# Changing a minibinder against Acinetobacter FtsK

The target was the DNA translocase FtsK from Acinetobacter: MDILEEDYQKAVAVVRKCLSGSVSNLQRKLYWGYGRAASAIDRMQDEFIVSPMAASGRRDVYPEETHELWKKLQAAKAQAVPEGFVLIKDDTKTVVAIERMVEQQVEASGMDSRRLERLDGWKIIEAAVKAQEPAND

The starting binder: QDPELSREEIKILLELIRILLKWARKKIKKRKFKKQHNGKNGSGQQKQVQQQMMQIAMQAFQQMMKQMKKKKK

Computed backbone of the complex, before any changes:
């Protein structure tokens, strides 16, 4: 579905102003039909502006920083292997290892948002790599 | 169909997790201030907050991994 960039940016502005990823809200605010509004929301999900729809039927509106990171990711994907590869398998063992390490670091941070800046990304990568390696030496 | 990630892509994924954890914590603190139901003891409240934060972060991580598996040109 092709949507004009100007129209899309209007939709993004509405979503961020209202903090609502609702297709119905977008239809009402912009006087759009369902198809155009739904297409805009689908694109926003792909661009990390809104979350996937939860079981409740609602979507969270992400902070602007996640969309900026998505743009950086597209730029990184366009570059050939710049510094080498790390294989992160999309399997249960790897995802669980990542989740466990993130959970440990979040728990250690307590309720202080400033302590999350001490999140050790390299330990998370190490856990993911270790989960994928056979145990030998 | 396992994705191969460059070191730069992994750094971006980890930064995404960090940003979303900070955002979720702030969002939950705002809601807690307004809705003081019963989460009486701090232990129960802190655990619920951490669970919600983890759900948000891991959902975004999986969303990103799905995009990378699609490999659009």
């Amino acid at each position: 579905m092709d949507i004009l960039e100007e129209d899309y940016q209007k939709a993004v502005a509405v979503v961020r102003k209202c903090l609502s990823g609702s297709v119905s809200n977008l239809q009402r605010k912009l006087y759009w039909g369902y198809g155009r509004a739904a297409s805009a929301i689908d694109r926003m999900q792909d661009e990390f502006i809104v979350s996937p729809m939860a079981a409740s039927g609602r979507r969270d509106v992400y902070p602007e920083e996640t969309h900026e990171l998505w743009k950086k990711l597209q730029a990184a994907k366009a570059q050939a292997v710049p510094e080498g590869f790390v294989l992160i398998k999309d399997d249960t063992k790897t995802v669980v290892a990542i989740e466990r390490m993130v959970e440990q670091q979040v728990e250690a941070s307590g309720m202080d948002s400033r302590r999350l800046e001490r999140l050790d990304g390299w330990k998370i990568i190490e856990a993911a790599v270790k989960a994928q390696e056979p145990a030998n030496d | 169909q396992d994705p191969e990630l460059s070191r730069e892509e992994i750094k971006i994924l980890l930064e995404l997790i960090r940003i979303l954890l900070k955002w979720a914590r702030k969002k939950i603190k705002k809601r807690k201030f307004k809705k003081q139901h019963n989460g009486k003891n701090g232990s129960g409240q802190q655990k619920q907050v951490q669970q919600q934060m983890m759900q948000i972060a891991m959902q975004a991580f999986q969303q990103m991994m799905k995009q990378m598996k699609k490999k659009k040109k």

All structures and binding changes here were predicted by computer, with nothing measured in the lab.

## The strand and the two helices

The first mutant was L5→G + L16→A + K26→F. Binder L5, in the N-terminal strand, made a backbone hydrogen bond with target V86 and rested on I88. In the binder's first helix, L16 sat against target T66 and L69, while K26 grazed target S113. The variant looked like a far worse binder in the prediction and had no reliable pose. Stripping two leucines probably cost hydrophobic contact, though no change was tested alone.

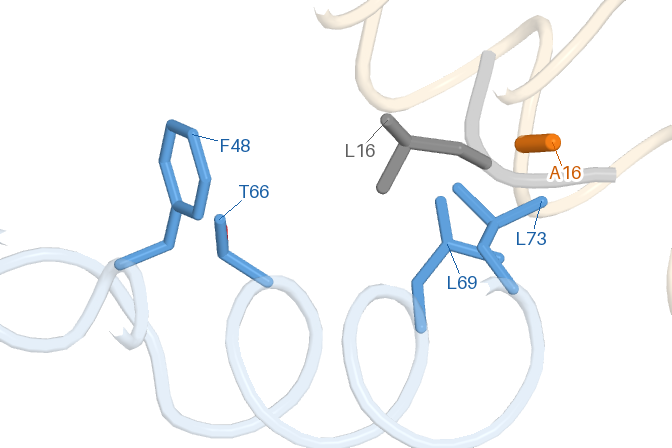
L16→A near target F48, T66, L69 and L73, with the old side chain gray, the new one orange and target residues blue. In every panel, a dashed line is a polar contact in that particular model; a bond that most other predictions lack is treated as absent in the text.

Next came L14→K + Q50→K + Q67→T. Binder L14 lay on target G121, I124 and I125. In the second helix, Q50 touched target V106 and E107, and Q67 hydrogen-bonded to target W70 and the D46 backbone. In silico, affinity stayed about the same, so the starting design remained the current lead. The pose shifted, putting K14 on target W122, K50 on E103 and V106, and T67 on K77. New contacts may have offset lost ones.

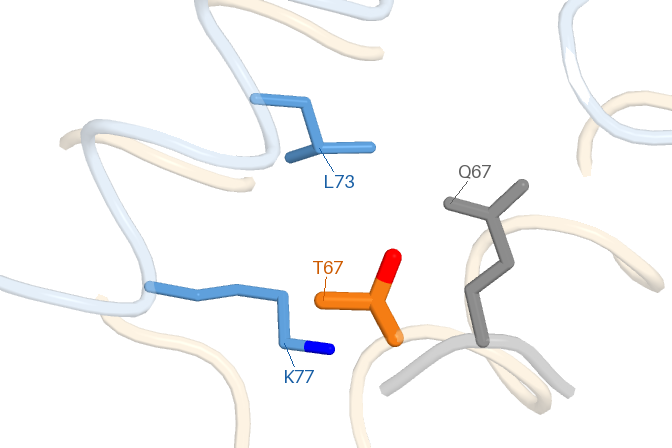
Q67→T near target L73 and K77, with the old binder laid onto the new pose.

In L5→N + R18→I + L21→I, the strand leucine changed along with binder R18, which touched target E117 and L119, and binder L21, which touched target V106. Engineered into the current lead, these changes loosened predicted binding and left no dependable pose. Asparagine is a poor partner for target I88, and β-branched isoleucine favors helices less than the residues it replaced; either could have contributed.

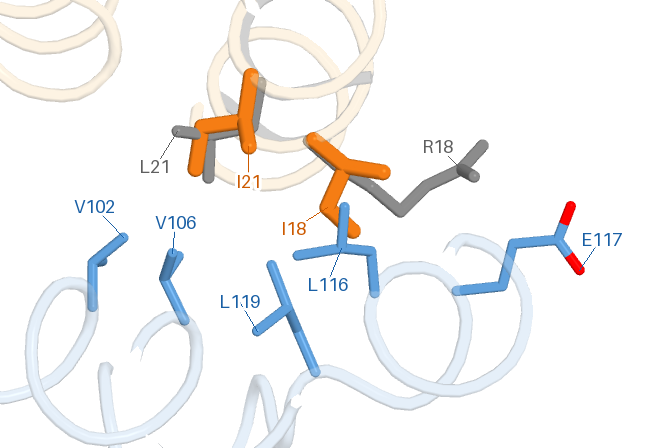
L21→I and R18→I near target V102, V106, L116, E117 and L119.

M53→Y replaced a second-helix methionine that only brushed target V106 and L116. The modelled interaction kept the strength of the current lead. The tyrosine found no steady partner, and binder Q46 and V49 lost touch with target M111, apparently at little cost.

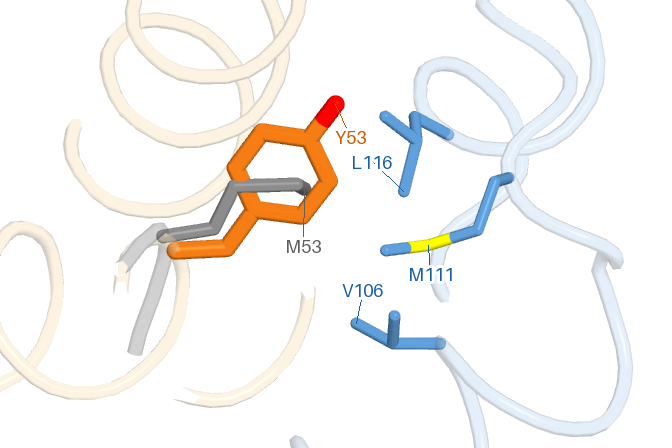
M53→Y near target V106, M111 and L116.

I12→Y + K22→E + A60→Q followed. Binder I12 nestled against target L69, K72 and L73; K22 touched target L116 and formed a salt bridge with E117; A60 hardly reached target F48 and Y62. This looked like a far worse binder computationally, with no trustworthy pose. Crowding by the larger residues or repulsion between E22 and target E117 were plausible causes.

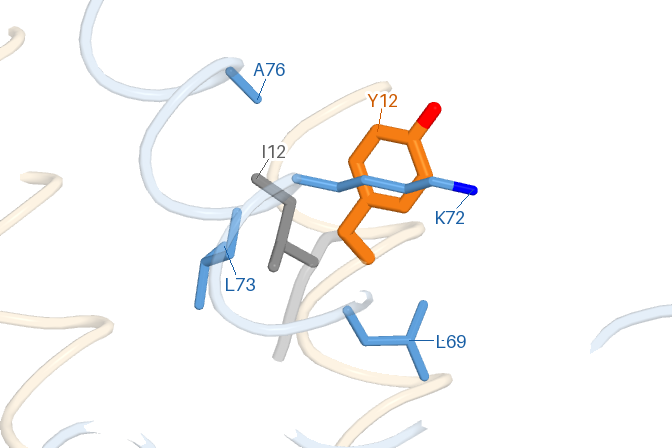
I12→Y near target L69, K72, L73 and A76.

## The strand pairing and the first helix's contact face

P3→V altered a binder strand residue in only glancing contact with target L87, I88 and D90. In silico, it raised affinity, and the mutant became the current lead. V3 made a backbone hydrogen bond with target I88. Valine favors strands and has the backbone NH that proline lacks, which probably helped the binder pair with the target's strand.

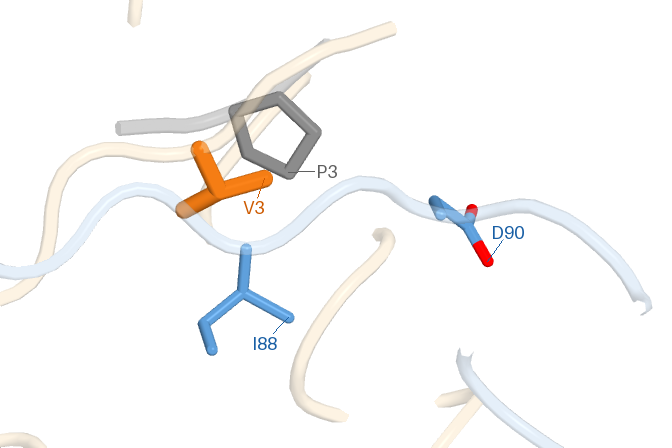
P3→V near target I88 and D90.

L16→M swapped the binder leucine lying on target T66 and L69. Built into the current lead, it preserved predicted binding and was not kept. Methionine held those contacts and reached target F48, while binder I17 lost target V102. A flexible hydrophobic chain seemed an even trade here.

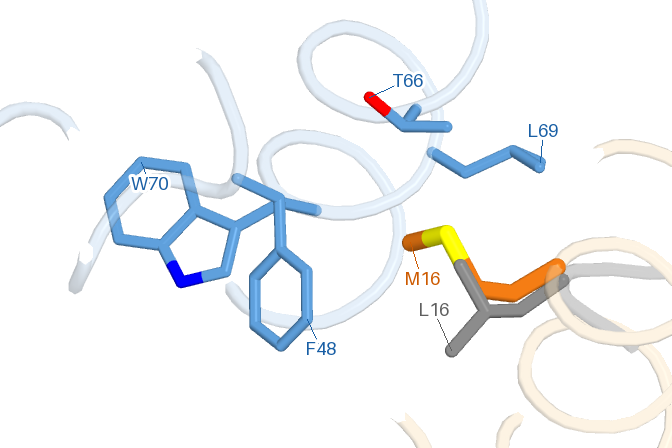
L16→M near target F48, T66, L69 and W70.

E4→K reversed the charge of a binder residue that skimmed target F85, V86 and L87. The computed interaction was about as strong as before, and the current lead stayed. K4 rested on target F85, so the sign of the charge seemed unimportant.

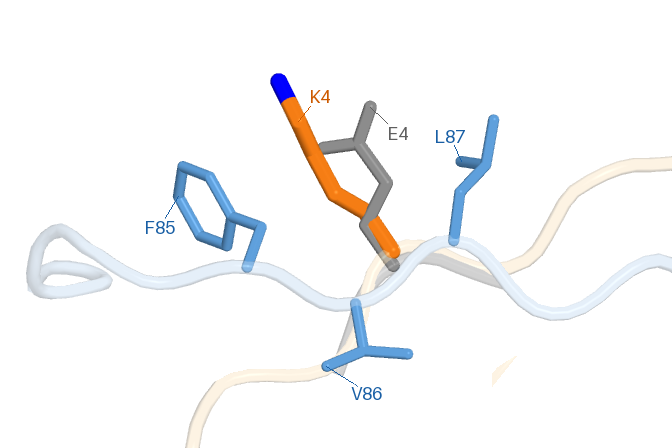
E4→K near target F85, V86 and L87.

Then came L5→F + R25→K + Q63→P. Binder L5 still paired with target V86 and touched I88. R25 lay on target M111 and L116, hydrogen-bonding to the M111 backbone, and Q63 touched target F48 and P52. The variant looked like a worse binder in the model. F5 kept the strand contacts and K25 bonded to the backbone of target S109, G110 and D112, but P63 had no stable contact. A proline disrupting the second helix was a reasonable suspect, though unproven.

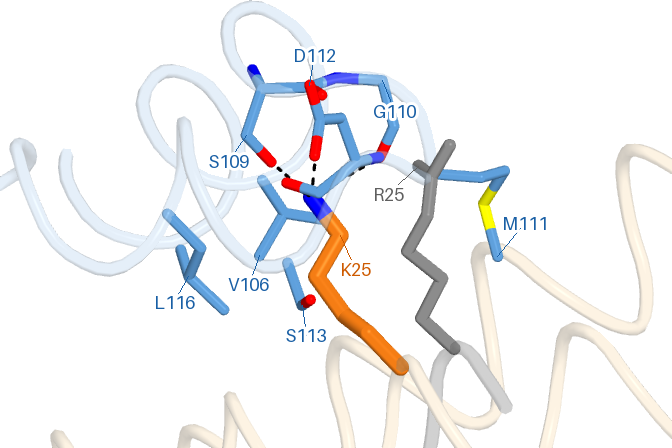
R25→K near target V106, S109, G110, M111, D112, S113 and L116.

L16→R put a charge at the binder position facing target T66 and L69. In silico, affinity fell sharply, and no convincing pose emerged. Since methionine had been tolerated, the likely problem was burying a bulky, charged group in a largely hydrophobic site.

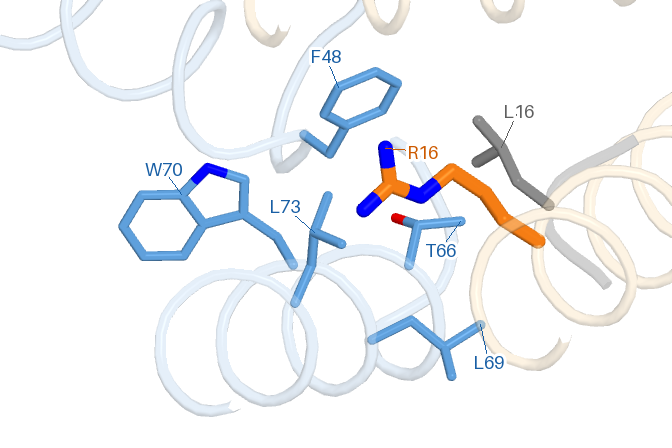
L16→R near target F48, T66, L69, W70 and L73.

## Around the target's E103 helix and neighboring surfaces

D2→S + I19→V + Q50→R touched all three binder segments. D2 lay against target L87 and K89, I19 against target E65 and L69, and Q50 against target V106. Added to the current lead, the changes tightened predicted binding, and all were carried forward. S2 and V19 kept the same partners, while R50 added a salt bridge with target E103 and contact with E107. A positive charge plausibly suited that acidic patch, but the gain belonged to the set.

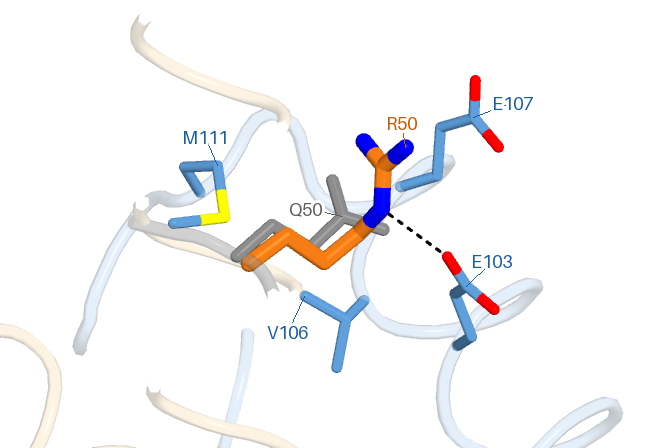
Q50→R near target E103, V106, E107 and M111.

L16→M was tried again on this background, where the leucine touched target T66. The predicted interaction matched the current lead, so leucine stayed. Methionine once more reached target F48 and L69, while binder V49 and M53 lost target M111, perhaps cancelling any benefit.

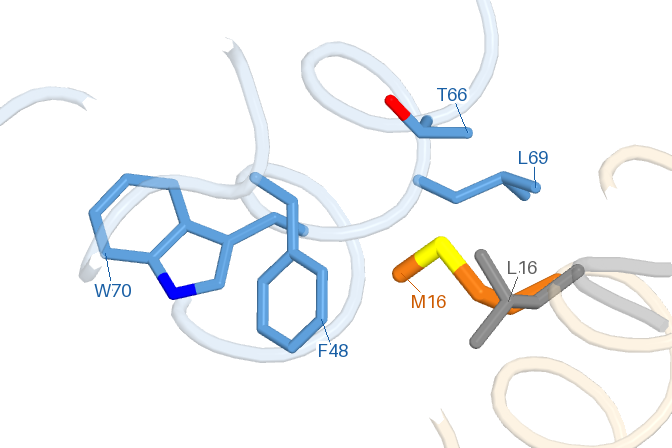
L16→M near target F48, T66, L69 and W70.

R7→Q replaced an arginine at the start of the binder's first helix that leaned on target W122. The modelled variant looked like neither a better nor a worse binder. Q7 only grazed target G84, suggesting that the tryptophan contact was dispensable.

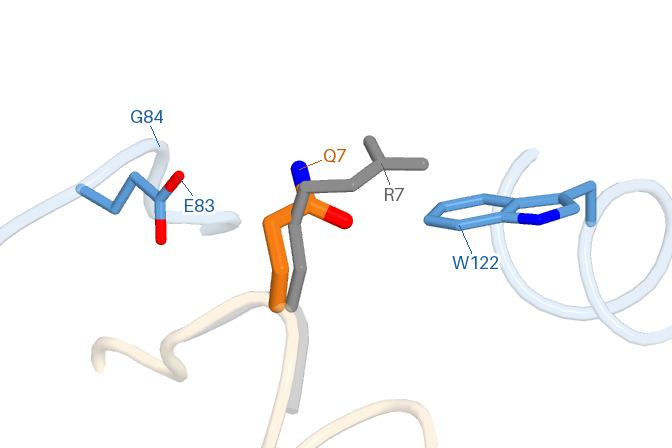
R7→Q near target E83, G84 and W122.

In K22→T + M54→V + K71→Q, binder K22 had touched target L116 and formed its salt bridge with E117. M54 had covered target E99, V102 and E103. K71 had hydrogen-bonded to target Q74 but sat close to the like-charged K77. In silico, affinity rose, making this the current lead. V54 settled on target V102, E103 and V106, Q71 hydrogen-bonded to target Q74 and K77, and T22 gave up the salt bridge. Better hydrophobic fit and relief of charge repulsion could each have helped.

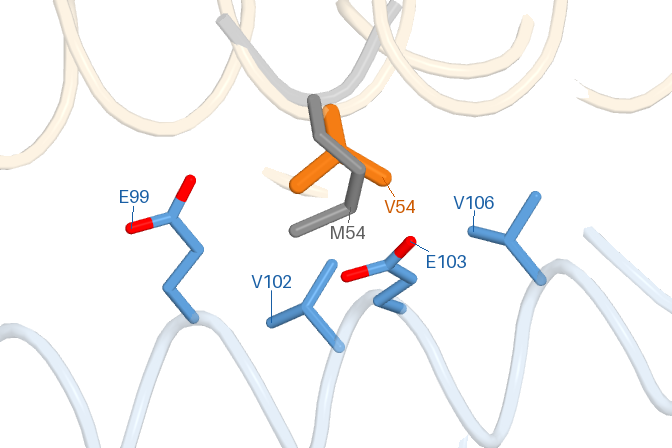
M54→V near target E99, V102, E103 and V106.

L14→Y + Q63→F + Q71→M came next. Binder L14 lay on target G121, I124 and I125, Q63 on target F48 and P52, and Q71 bonded to target Q74 and K77. Engineered into the current lead, the trio greatly loosened predicted binding. Y14 retained only target G121, F63 touched target Q45 and F48, and M71 lost the hydrogen bond to target Q74. The rings may have fitted poorly, and methionine could not replace glutamine's polar bonding.

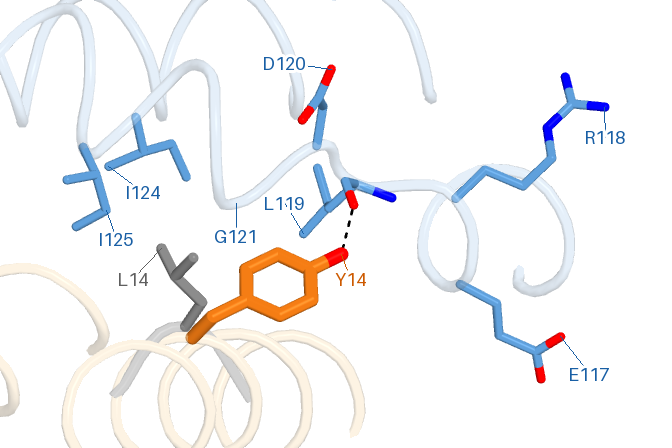
L14→Y near target L119, G121, I124 and I125.

## The binder's N-terminus and second-helix contacts

L5→M + R7→N + Q67→N involved binder L5 and R7, backbone-bonded to target V86 and G84 respectively, and Q67, bonded to target D46 and W70. The computed interaction lost strength against the current lead. M5 and N7 kept their backbone bonds, but N67 scarcely reached its partners. Asparagine may have been too short in this pose, although threonine had earlier been tolerated there in a shifted one.

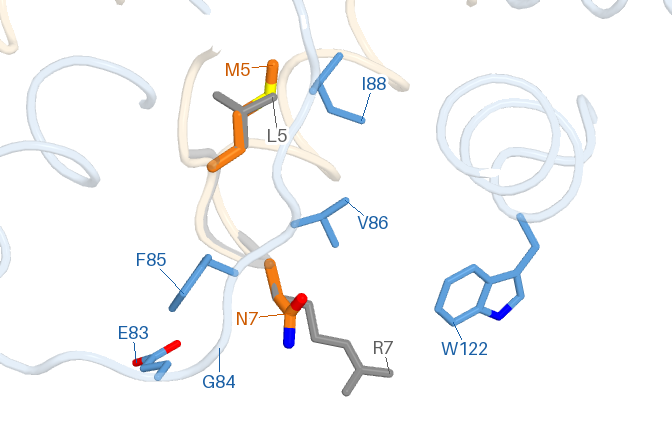
L5→M and R7→N near target G84, F85, V86, I88 and W122.

In E4→I + I10→N + F61→W, binder E4 had rested on target F85, I10 on target V86 and I125, and F61 on target I98. The prediction made this look like a worse binder. I4 stayed on target F85 and W61 reached target I88 as well as I98, but N10 largely withdrew. A polar residue between hydrophobic partners was the likeliest cost, though it was not tested alone.

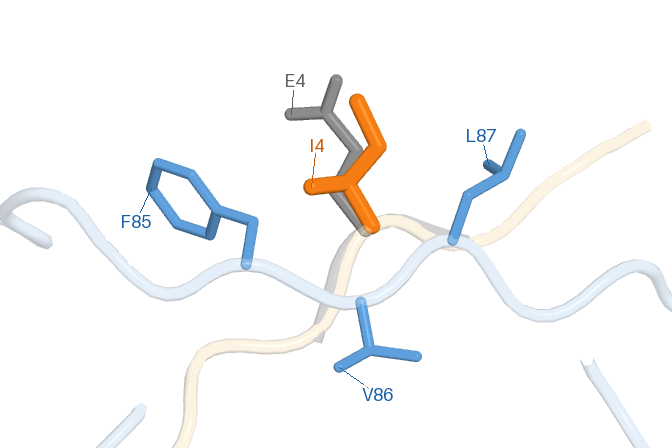
E4→I near target F85, V86 and L87.

Q1→N shortened the binder's first residue, whose backbone hydrogen-bonded to target D90. In silico, affinity was essentially unaltered, and the change was dropped. N1 made the same bond, as expected for a contact that needed no side chain.

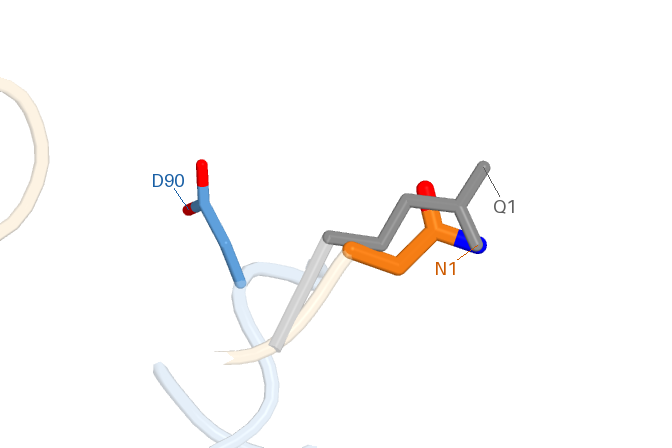
Q1→N near target D90.

E4→L made the binder residue on target F85 hydrophobic. Placed in the current lead, it preserved predicted binding and was not adopted. L4 also reached target L87, but this position again seemed permissive.

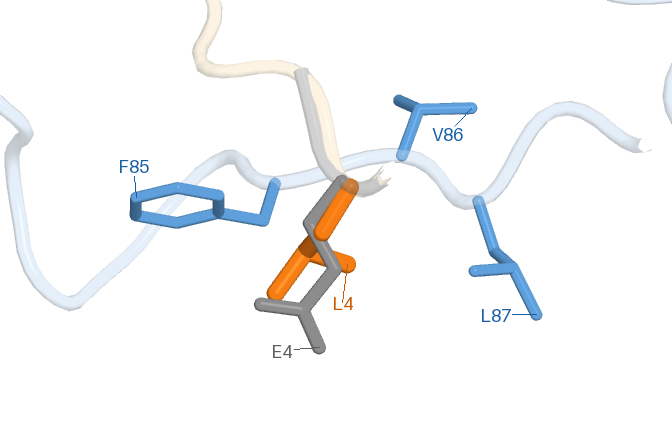
E4→L near target F85, V86 and L87.

## What the predictions favor against FtsK

The best design carried D2→S + P3→V + I19→V + K22→T + Q50→R + M54→V + K71→Q. It had a confidently modelled interface and was predicted to bind far better than the start.

Its sequence: QSVELSREEIKILLELIRVLLTWARKKIKKRKFKKQHNGKNGSGQQKQVRQQMVQIAMQAFQQMMKQMKKQKK

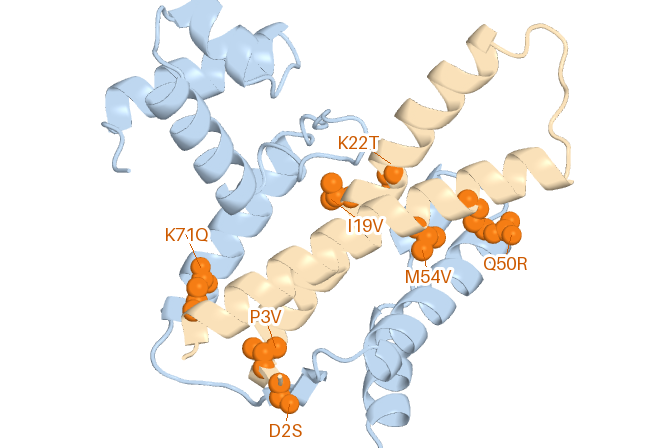
The final complex, target pale blue and binder pale orange, with side chains that differ from the start as orange spheres.

The predictions favored a binder strand paired along target G84 to D90, with valine at position 3, the only change that helped on its own. Binder positions 1, 4 and 7 were forgiving.

The helices supplied the hydrophobic contact: binder I10 on target V86 and I125, I12 on L69 and L73, L14 on I124 and I125, and L21 and V54 on V102 and V106. Aliphatic side chains were the favored choice, with leucine or methionine at binder position 16. Around these, the best model had binder R50 near the acidic target E103 and E107, and long, neutral Q67 and Q71 bonding to target D46, W70, Q74 and K77. Support for those polar choices came from combined changes.

The clearest thing to avoid was arginine at binder position 16. More tentatively, the predictions discouraged glycine or asparagine at 5, asparagine at 10, tyrosine at 12 or 14, and proline within the second helix.